User: What is the target, and where is the site?

Model: It is L-rhamnose mutarotase from Microbacteriaceae, possibly just one domain. The site spans helices, strands and a partly acidic loop. All structures and outcomes here are computational, predicted by a model rather than measured in an assay.

User: The target sequence: MGTGGQRVCFQVRVRPELLDEYRRAHEAVWPAMLREIEASGRRNYTLFLAEDGLLIGYYEADSPEASARYLAESAVAAEWEAAMGRFFLSVDGRADQDAPHLNEVFNLADQLATSSPTTAEHSAHIVGISAT

The starting antibody Fv: VH: EVQLVESGGGLVQPGGSLRLSCAASGFSISNYKMHWVRQAPGKGLEWVASIYLYEGSISYADSVKGRFTISADTSKNTAYLQMNSLRAEDTAVYYCARASRSYSFFFVFFGSRLDYWGQGTLVTVSS VL: DIQMTQSPSSLSASVGDRVTITCRASQSVGRMLAWYQQKPGKAPKLLIYSAANLYSGVPSRFSGSRSGTDFTLTISSLQPEDFATYYCQQLFDDPYTFGQGTKVEIK

Structure prediction before any mutation:
């Protein structure tokens, strides 16, 4: 089993004309901001950026809602958010984006934990995956 | 296109029960916190309950705890509010709303906001 | 429970006036505060989220600000279509409470 808690995955769009600047801004994130992310309980916090500006974020937390509440009170996080907000304006100039969590469809550790002889016998087939 | 359509309101006697439905389209309810908010005639907005299937969390206002049950059926993309032991003070228009999340880039601040609302369904509790 | 105290409960103003509505949280809610507009017989509409972020499609005459637990909605130049009741809501912790509302009437 991993560290416990919940795995969170989300997506958002970075303004395409600012991709290089966005990458540079993350080469050395403020040390105080790094400490706030850690203090909020987010682990393995990783951002992936596609060439078209699609950003995929991933992290693990015991409570994603408690982490969000911590960051909502953080002065350091507020300053960082103000500095970075311009990267996420939509192409038509709107200031916000919808960012639902993405559904998890597979985790190796979870399936290994449920592969006990009893569980494996009753869990039925994994659709669309064949053993060779 | 995001839409929320409430149904199931009506006239009921005190002590009675009703089940409200919130049919969602244009998004999956499993990915968003869904809220019920009510407004008594001539009064302000009162938060009632929320459900967030992604985290498995449910919460209620104290005024309805033990009497109301929020639930969801992902196969029908519909949220429900089962209202039991209804009282006159439960008379209100009941709105369903979807919470969306706002961003800040690196840490992804999940500030909720109720950006999509249904048009409401009236519940009248009178003898 | 976090209480949201909104003031004033009502006000009258003329087209073109600057209107300010305040909302005070009984404890810290961080930036997790939203403002809504509601017209009679209609569902609420979101104006401002995260205390100061303008929602898509909302006119730029609307703005929000935060100082600690005090939050302000400002309409810089009131228009006839701004006749409505305005609500704040904290979304920091359940129960996700609303302010009692501010009715804005045109003089």
């Amino acid at each position: 089993m991993g560290t416990g808690g919940q795995r969170v995955c989300f997506q958002v769009r970075v303004r395409p004309e600012l991709l290089d600047e966005y990458r540079r801004a993350h080469e050395a994130v403020w040390p105080a901001m790094l400490r706030e992310i850690e203090a909020s309980g987010r682990r393995n916090y990783t951002l992936f950026l596609a060439e078209d500006g699609l950003l995929i974020g991933y992290y693990e937390a015991d409570s994603p809602e408690a982490s969000a509440r911590y960051l909502a009170e953080s002065a350091v996080a507020a300053e960082w958010e103000a500095a970075m907000g311009r990267f996420f304006l939509s192409v038509d100039g709107r200031a916000d984006q919808d960012a639902p969590h993405l559904n998890e469809v597979f985790n190796l550790a979870d399936q290994l934990a449920t592969s006990s002889p009893t569980t494996a016998e009753h869990s039925a087939h994994i659709v669309g995956i064949s053993a060779t | 296109e995001v839409q929320l359509v409430e149904s199931g309101g009506g006239l009921v006697q005190p002590g009675g029960s009703l089940r409200l439905s919130c049919a969602a389209s244009g998004f999956s309810i499993s990915n968003y916190k869904m809220h019920w908010v009510r407004q008594a005639p001539g009064k302000g907005l009162e938060w009632v309950a929320s459900i967030y299937l992604y985290e498995g969390s449910i919460s209620y206002a104290d005024s309805v705890k033990g009497r109301f049950t929020i639930s969801a059926d992902t196969s029908k993309n519909t949220a429900y509010l089962q209202m039991n032991s209804l009282r006159a003070e439960d008379t209100a228009v009941y709105y369903c709303a979807r919470a969306s999340r706002s961003y800040s880039f690196f840490f992804v601040f999940f500030g909720s906001r109720l950006d999509y609302w249904g048009q409401g369904t009236l519940v009248t509790v009178s003898s | 429970d976090i209480q949201m105290t909104q003031s004033p409960s009502s006000l009258s103003a003329s087209v073109g006036d600057r209107v300010t509505i305040t909302c005070r949280a009984s404890q810290s809610v961080g930036r997790m505060l939203a403002w809504y507009q509601q017209k009679p017989g209609k569902a609420p509409k979101l104006l401002i989220y995260s205390a100061a972020n303008l929602y898509s499609g909302v006119p730029s005459r609307f703005s929000g600000s935060r100082s600690g637990t005090d939050f302000t909605l400002t309409i810089s130049s009131l228009q006839p279509e701004d006749f409505a009741t305005y609500y704040c809501q904290q979304l920091f912790d359940d129960p996700y409470t609303f302010g009692q509302g501010t009715k804005v009437e045109i003089k």

Numbering is sequential along each chain. Antibody residues are marked VH or VL, and unmarked residues are the target's.

The first candidate combines VH Tyr32→Leu, VH Tyr54→Glu, VL Met32→Trp and VL Tyr49→Asn. The tyrosines hydrogen-bond to Asp98, the Arg7 and Leu102 backbone, and the Ala95 backbone, respectively; the methionine rests on Ala68 and Ala72. Would you expect this to destabilise the complex?

Model: Yes, it is predicted to be destabilised, with no reliable pose. Losing three rings that both pack and hydrogen-bond may be too costly.

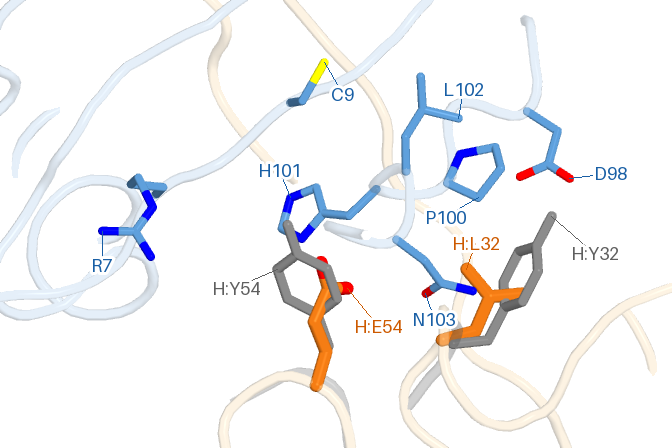
VH Tyr54→Glu and VH Tyr32→Leu are overlaid on the earlier pose near Arg7, Asp98 and His101, with old side chains gray, new ones orange and target residues blue. The close-ups each come from a single predicted structure, whose polar contacts are dashed; only those that persist from model to model count as bonds in the text.

User: Another pairs VH Tyr32→Phe, VL Met32→Leu and VL Tyr49→Val with VH Phe107→Lys, where the ring lies against Glu81. Does this favour or disfavour binding?

Model: It is predicted to disfavour binding. The pose is uncertain, so lost tyrosine hydroxyls and the added charge are only suspects.

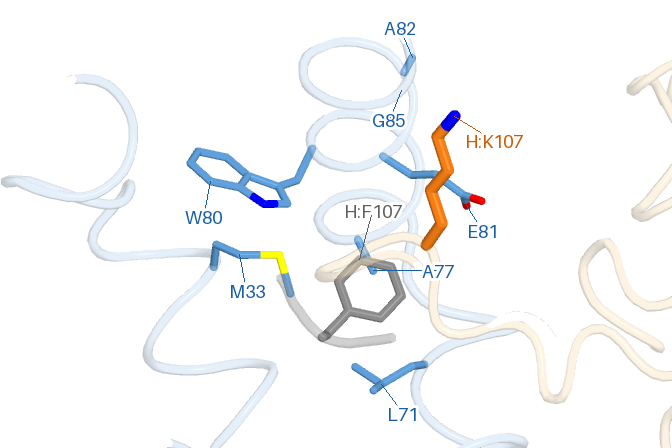
VH Phe107→Lys is overlaid on the earlier pose near Met33, Trp80 and Glu81.

User: VL Ser56 bonds through its backbone to Asp96, and VL Phe92 leans on Arg69 and Glu73. Do VL Ser56→Pro and VL Phe92→Met undermine the design?

Model: Yes, predicted binding weakens, and no dependable pose emerges. Proline has no backbone NH to donate, which might contribute.

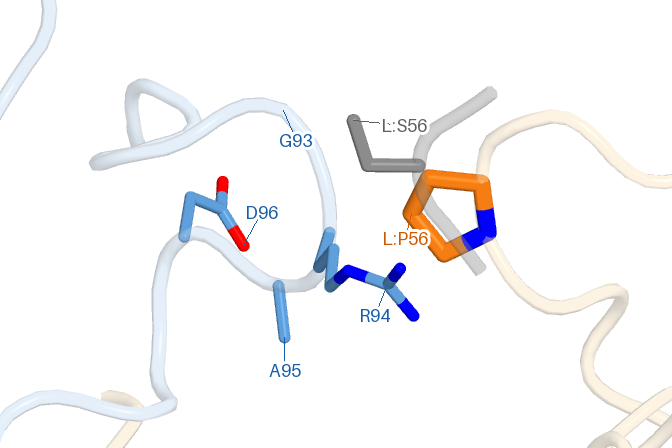
VL Ser56→Pro is shown beside Arg94, Ala95 and Asp96.

User: VH Phe106 sits in a pocket against Ile37 and Trp80. Does VH Phe106→Gly, with VL Phe92→Tyr, make a weaker binder?

Model: No, a much stronger one is predicted, and it becomes the best design so far. VL Tyr92 keeps its packing and adds a hydrogen bond to Glu73. The glycine only grazes the pocket, but may let CDR-H3 settle differently, since VH Phe107 lies inside it in later designs. The two effects cannot be separated.

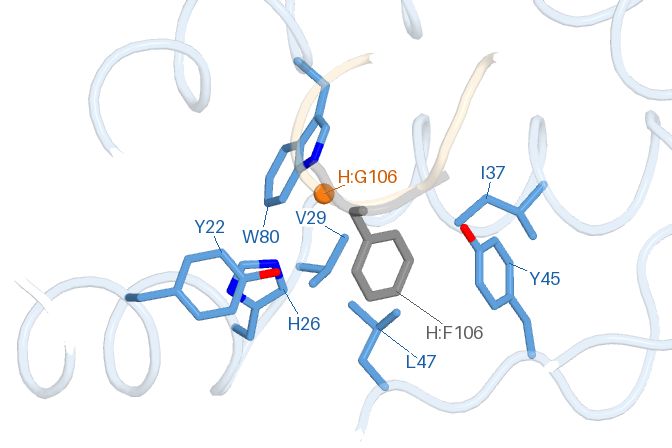
VH Phe106→Gly is shown among Tyr22, Ile37, Tyr45 and Trp80.

User: Take VH Tyr52→Phe, VH Arg98→Lys, VH Phe110→Ile and VL Arg31→Pro. The old residues respectively bond to His101, pair with Asp98, touch Phe10, and grip the Ala72 backbone and Glu81. Would these destabilise the complex?

Model: Yes, severe destabilisation is predicted, leaving no trustworthy pose. Several polar anchors change together, and proline could preserve neither the salt bridge nor a backbone NH.

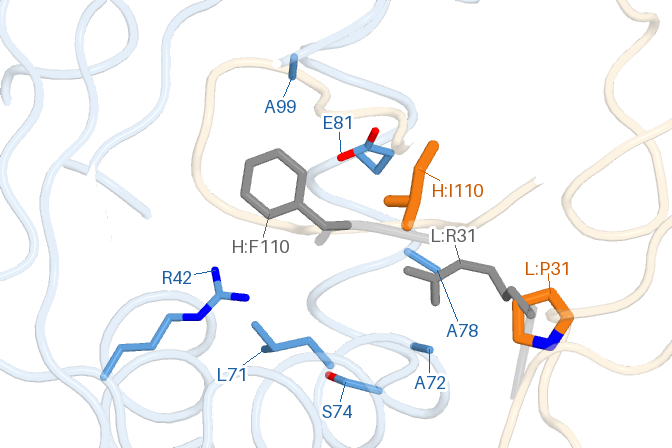
VL Arg31→Pro and VH Phe110→Ile are shown near Arg42, Ala72 and Glu81.

User: VH Glu55 lies near Glu65, while VH Tyr103 contacts Val12, Phe88 and Ala99. How do VH Glu55→Leu and VH Tyr103→Ser affect binding?

Model: They favour it in the predictions, and both are carried forward. The leucine packs against Pro64 and Glu65, and its backbone bonds to Gln6; the serine hydrogen-bonds to the Gln97 backbone. Relief of the repulsion between two acids plausibly helps.

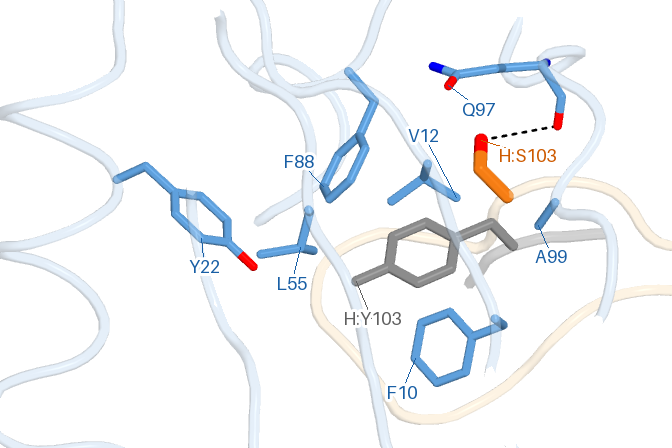
VH Tyr103→Ser is shown with Val12, Phe88, Gln97 and Ala99.

User: VH Lys33 pairs with Glu65, and VH Phe105 covers Glu81, Met84 and Phe88. Do VH Lys33→Tyr and VH Phe105→Lys undermine the best design so far?

Model: Yes, predicted binding falls sharply. The tyrosine reduces a salt bridge to a hydrogen bond, and the new lysine packs only on Glu81. CDR-H3 also loses backbone bonds to Gln97 and Ala99, suggesting a disturbed loop.

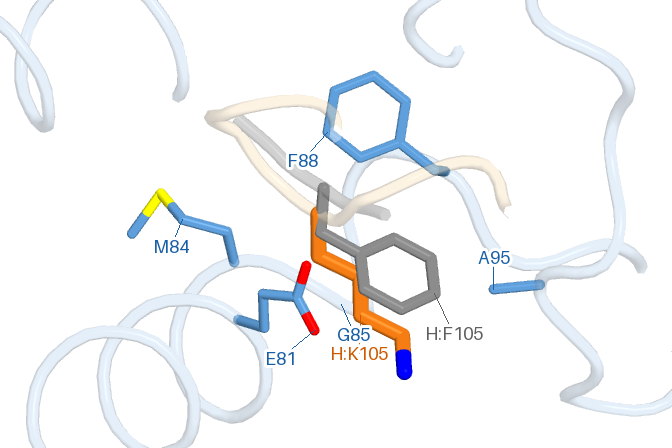
VH Phe105→Lys is shown beside Glu81, Met84 and Phe88.

User: Now VH Lys33→Tyr joins VH Leu53→Met, VH Tyr54→Ser and VH Ser102→Asn. VH Tyr54 packs on Val8, His101 and Leu102 and bonds to the Cys9 and Leu102 backbone; the leucine and serine make little contact. Is this a weaker binder?

Model: Yes, far weaker by prediction, with no convincing pose. Serine is probably too short to replace that tyrosine, and the charge facing Glu65 is gone again.

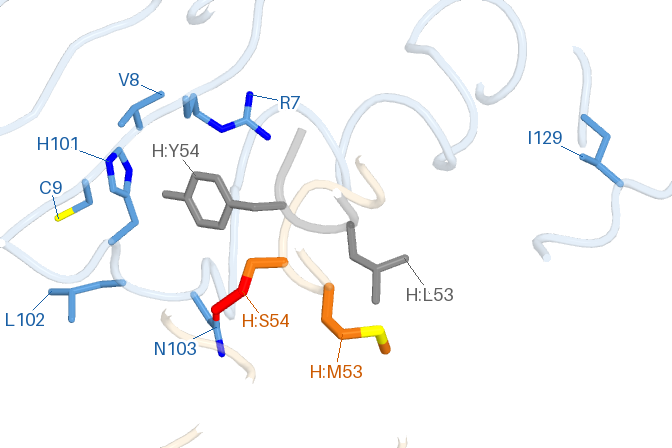
VH Tyr54→Ser and VH Leu53→Met are shown near Val8, Cys9, His101 and Leu102.

User: VH Arg101 bonds to His101 and the Ala99 backbone; VL Gly30 brushes Ala72 and Glu73. Would VH Arg101→Val with VL Gly30→Ser destabilise the complex?

Model: Yes, that is the prediction. The serine gains hydrogen bonds to Ala72 and Glu73, but the valine makes neither of the arginine's bonds and CDR-H3 packing shifts, perhaps outweighing the gain.

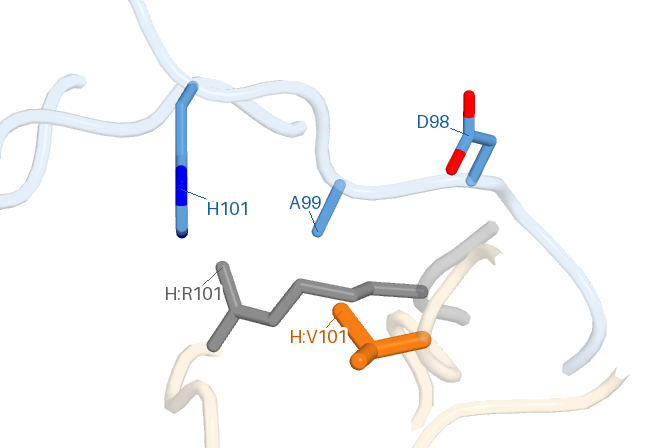
VH Arg101→Val is shown with Asp98, Ala99 and His101.

User: What about VH Arg101→Val with VH Phe105→Gly, removing the ring from Met84 and Phe88? Favourable or unfavourable?

Model: Favourable, as modelled, making this the best design so far. Here the valine keeps the Ala99 backbone bond, while the glycine hardly touches the target. Loop shape may matter more than either side chain, and the valine's effect seems to depend on its partner edit.

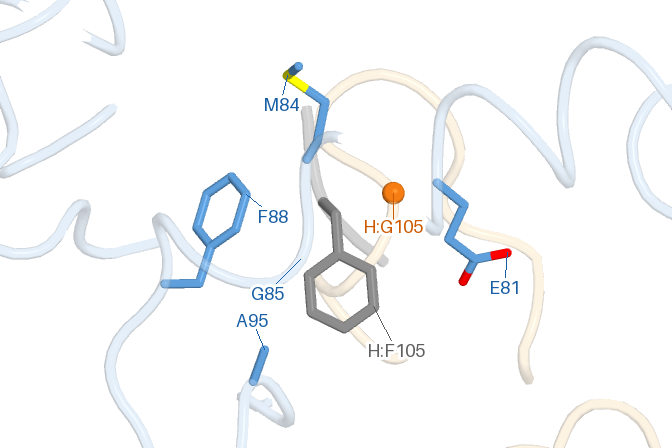
VH Phe105→Gly is shown beside Glu81, Met84 and Phe88.

User: VH Ser100 skims Asp98. VL Arg31 bonds to the Leu71 and Ala72 backbone, rests on Ala78 and pairs with Glu81. Do VH Ser100→Asn and VL Arg31→Val undermine the design?

Model: Yes, computed binding declines. The asparagine gains a hydrogen bond to Asp98, but the valine retains only a backbone bond to Ala72. Losing arginine's reach and charge probably costs more.

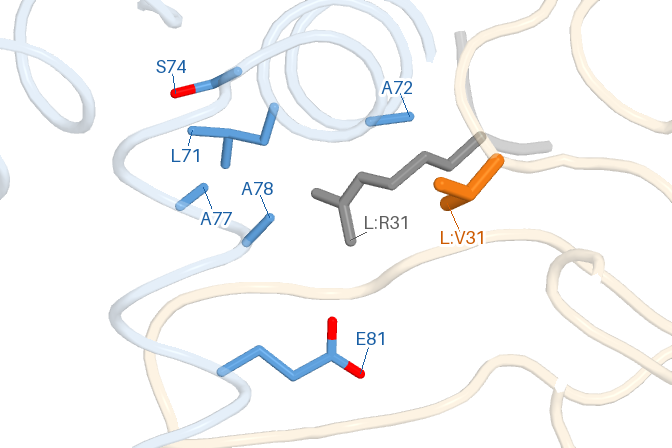
VL Arg31→Val is shown among Leu71, Ala72, Ala78 and Glu81.

User: Consider VH Asn31→Ser, VH Lys33→Arg, VH Ser104→Gly and VH Gly111→Glu. The old residues respectively bond to His101 and Asn103, pair with Glu65, bond to Glu81, and make no lasting contact. Is the binder weaker?

Model: No, it is predicted to be stronger, and all four edits stay. The serine keeps the His101 backbone bond and the arginine keeps the salt bridge; the other two make little or no contact. VH Phe109 gains a backbone bond to Arg42, but the contacts do not clearly explain the improvement.

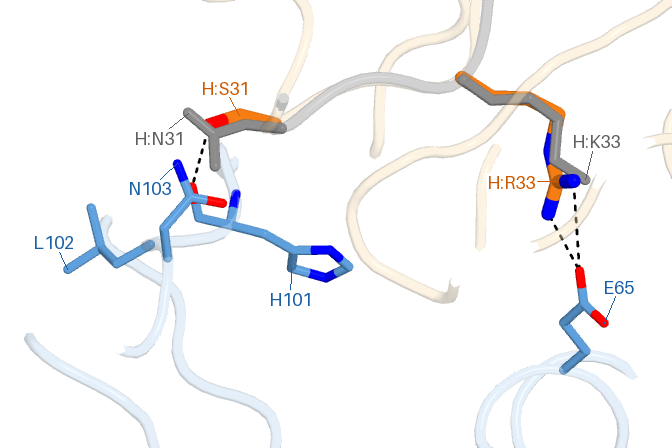
VH Asn31→Ser and VH Lys33→Arg are shown near Glu65, His101 and Asn103.

User: VH Gly106 skirts the pocket, where VH Phe107 meets Val29, Ile37, Tyr45, Leu47 and Trp80. Would VH Gly106→Ser and VH Phe107→Met destabilise the complex?

Model: Yes, substantially, the predictions say. The methionine reaches the same residues and the serine bonds to His26, yet VH Gly105 loses its backbone bond to Trp80. The turn may need glycine, or the pocket may prefer a rigid ring.

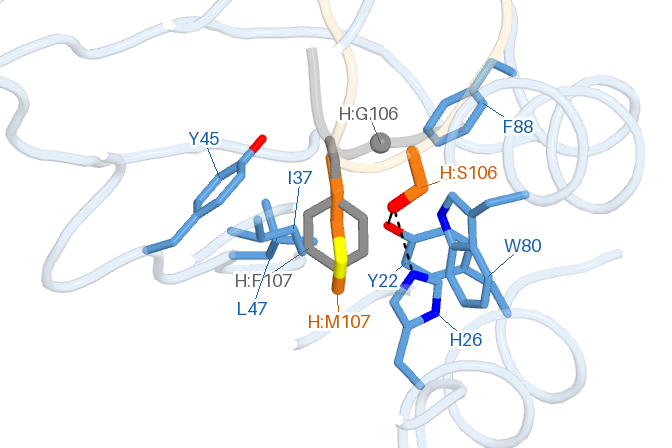
VH Phe107→Met and VH Gly106→Ser are shown among His26, Ile37, Tyr45 and Trp80.

User: Take VH Gly106→Trp, VH Phe107→Trp, VH Val108→Trp and VH Arg98→Lys. The valine touches Phe10, Ala99 and Arg42; the arginine pairs with Asp98. Is binding favoured or disfavoured?

Model: Strongly disfavoured, by prediction. VH Trp106 occupies the pocket, its neighbours change partners, and backbone bonds to Ala99 and Trp80 disappear. The bulk probably forces the loop out of place, while the shorter lysine loses the salt bridge.

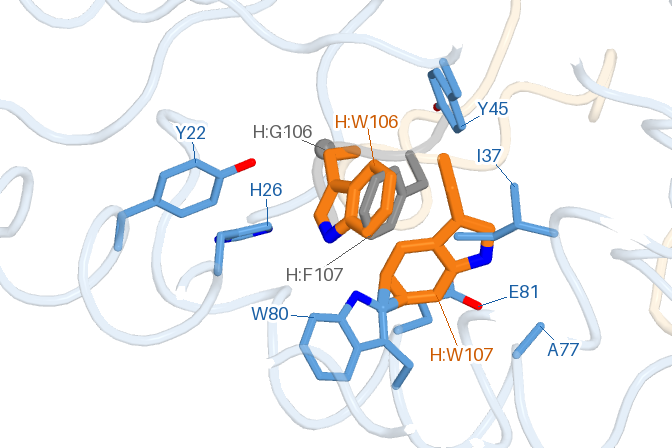
VH Phe107→Trp and VH Gly106→Trp are shown among Tyr22, Ile37, Tyr45 and Trp80.

User: VH Ser103 touches Phe88, and VH Phe110 lies on Ala68 and Ala72. Do VH Ser103→Met and VH Phe110→Glu undermine the best design so far?

Model: Yes, a large loss is predicted. The methionine finds Phe10 and Ala99, but the glutamate gives up hydrophobic packing and approaches Glu81, where repulsion is likely.

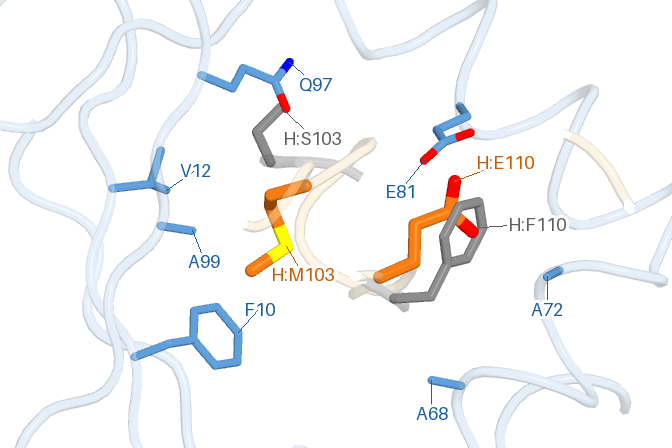
VH Ser103→Met and VH Phe110→Glu are shown near Phe10, Ala72, Glu81 and Ala99.

User: Which design comes out best overall?

Model: The one completed by the edits that include VH Lys33→Arg. It has a confidently modelled interface and far better predicted binding than the start.

Its sequence: VH: EVQLVESGGGLVQPGGSLRLSCAASGFSISSYRMHWVRQAPGKGLEWVASIYLYLGSISYADSVKGRFTISADTSKNTAYLQMNSLRAEDTAVYYCARASVSSGGGFVFFESRLDYWGQGTLVTVSS VL: DIQMTQSPSSLSASVGDRVTITCRASQSVGRMLAWYQQKPGKAPKLLIYSAANLYSGVPSRFSGSRSGTDFTLTISSLQPEDFATYYCQQLYDDPYTFGQGTKVEIK

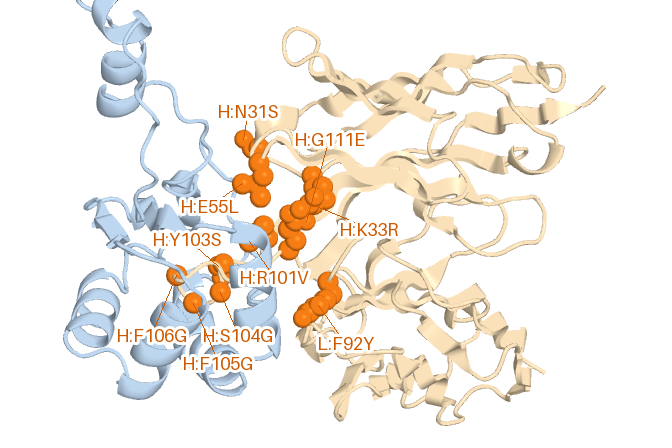
The whole final complex is shown with the target pale blue, the binder pale orange and side chains that differ from the start as orange spheres.

User: What does this target want from a binder?

Model: Every candidate combines edits, so individual preferences are inferred. The predictions favour glycines at VH 104 to 106, leading into VH Phe107 in the pocket, with hydrophobic support from VH Val108, VH Phe109 and VH Phe110 and a small residue at VH 103.

Around that core, they favour positive charges at VH 33, VH 98 and VL 31, facing Glu65, Asp98 and Glu81. Tyrosines that can hydrogen-bond suit VH 32, 52 and 54 and VL 49 and 92, and leucine suits VH 55.

They disfavour acids near Glu65 or Glu81, bulk in the glycine turn, and prolines where the backbone hydrogen-bonds to the target.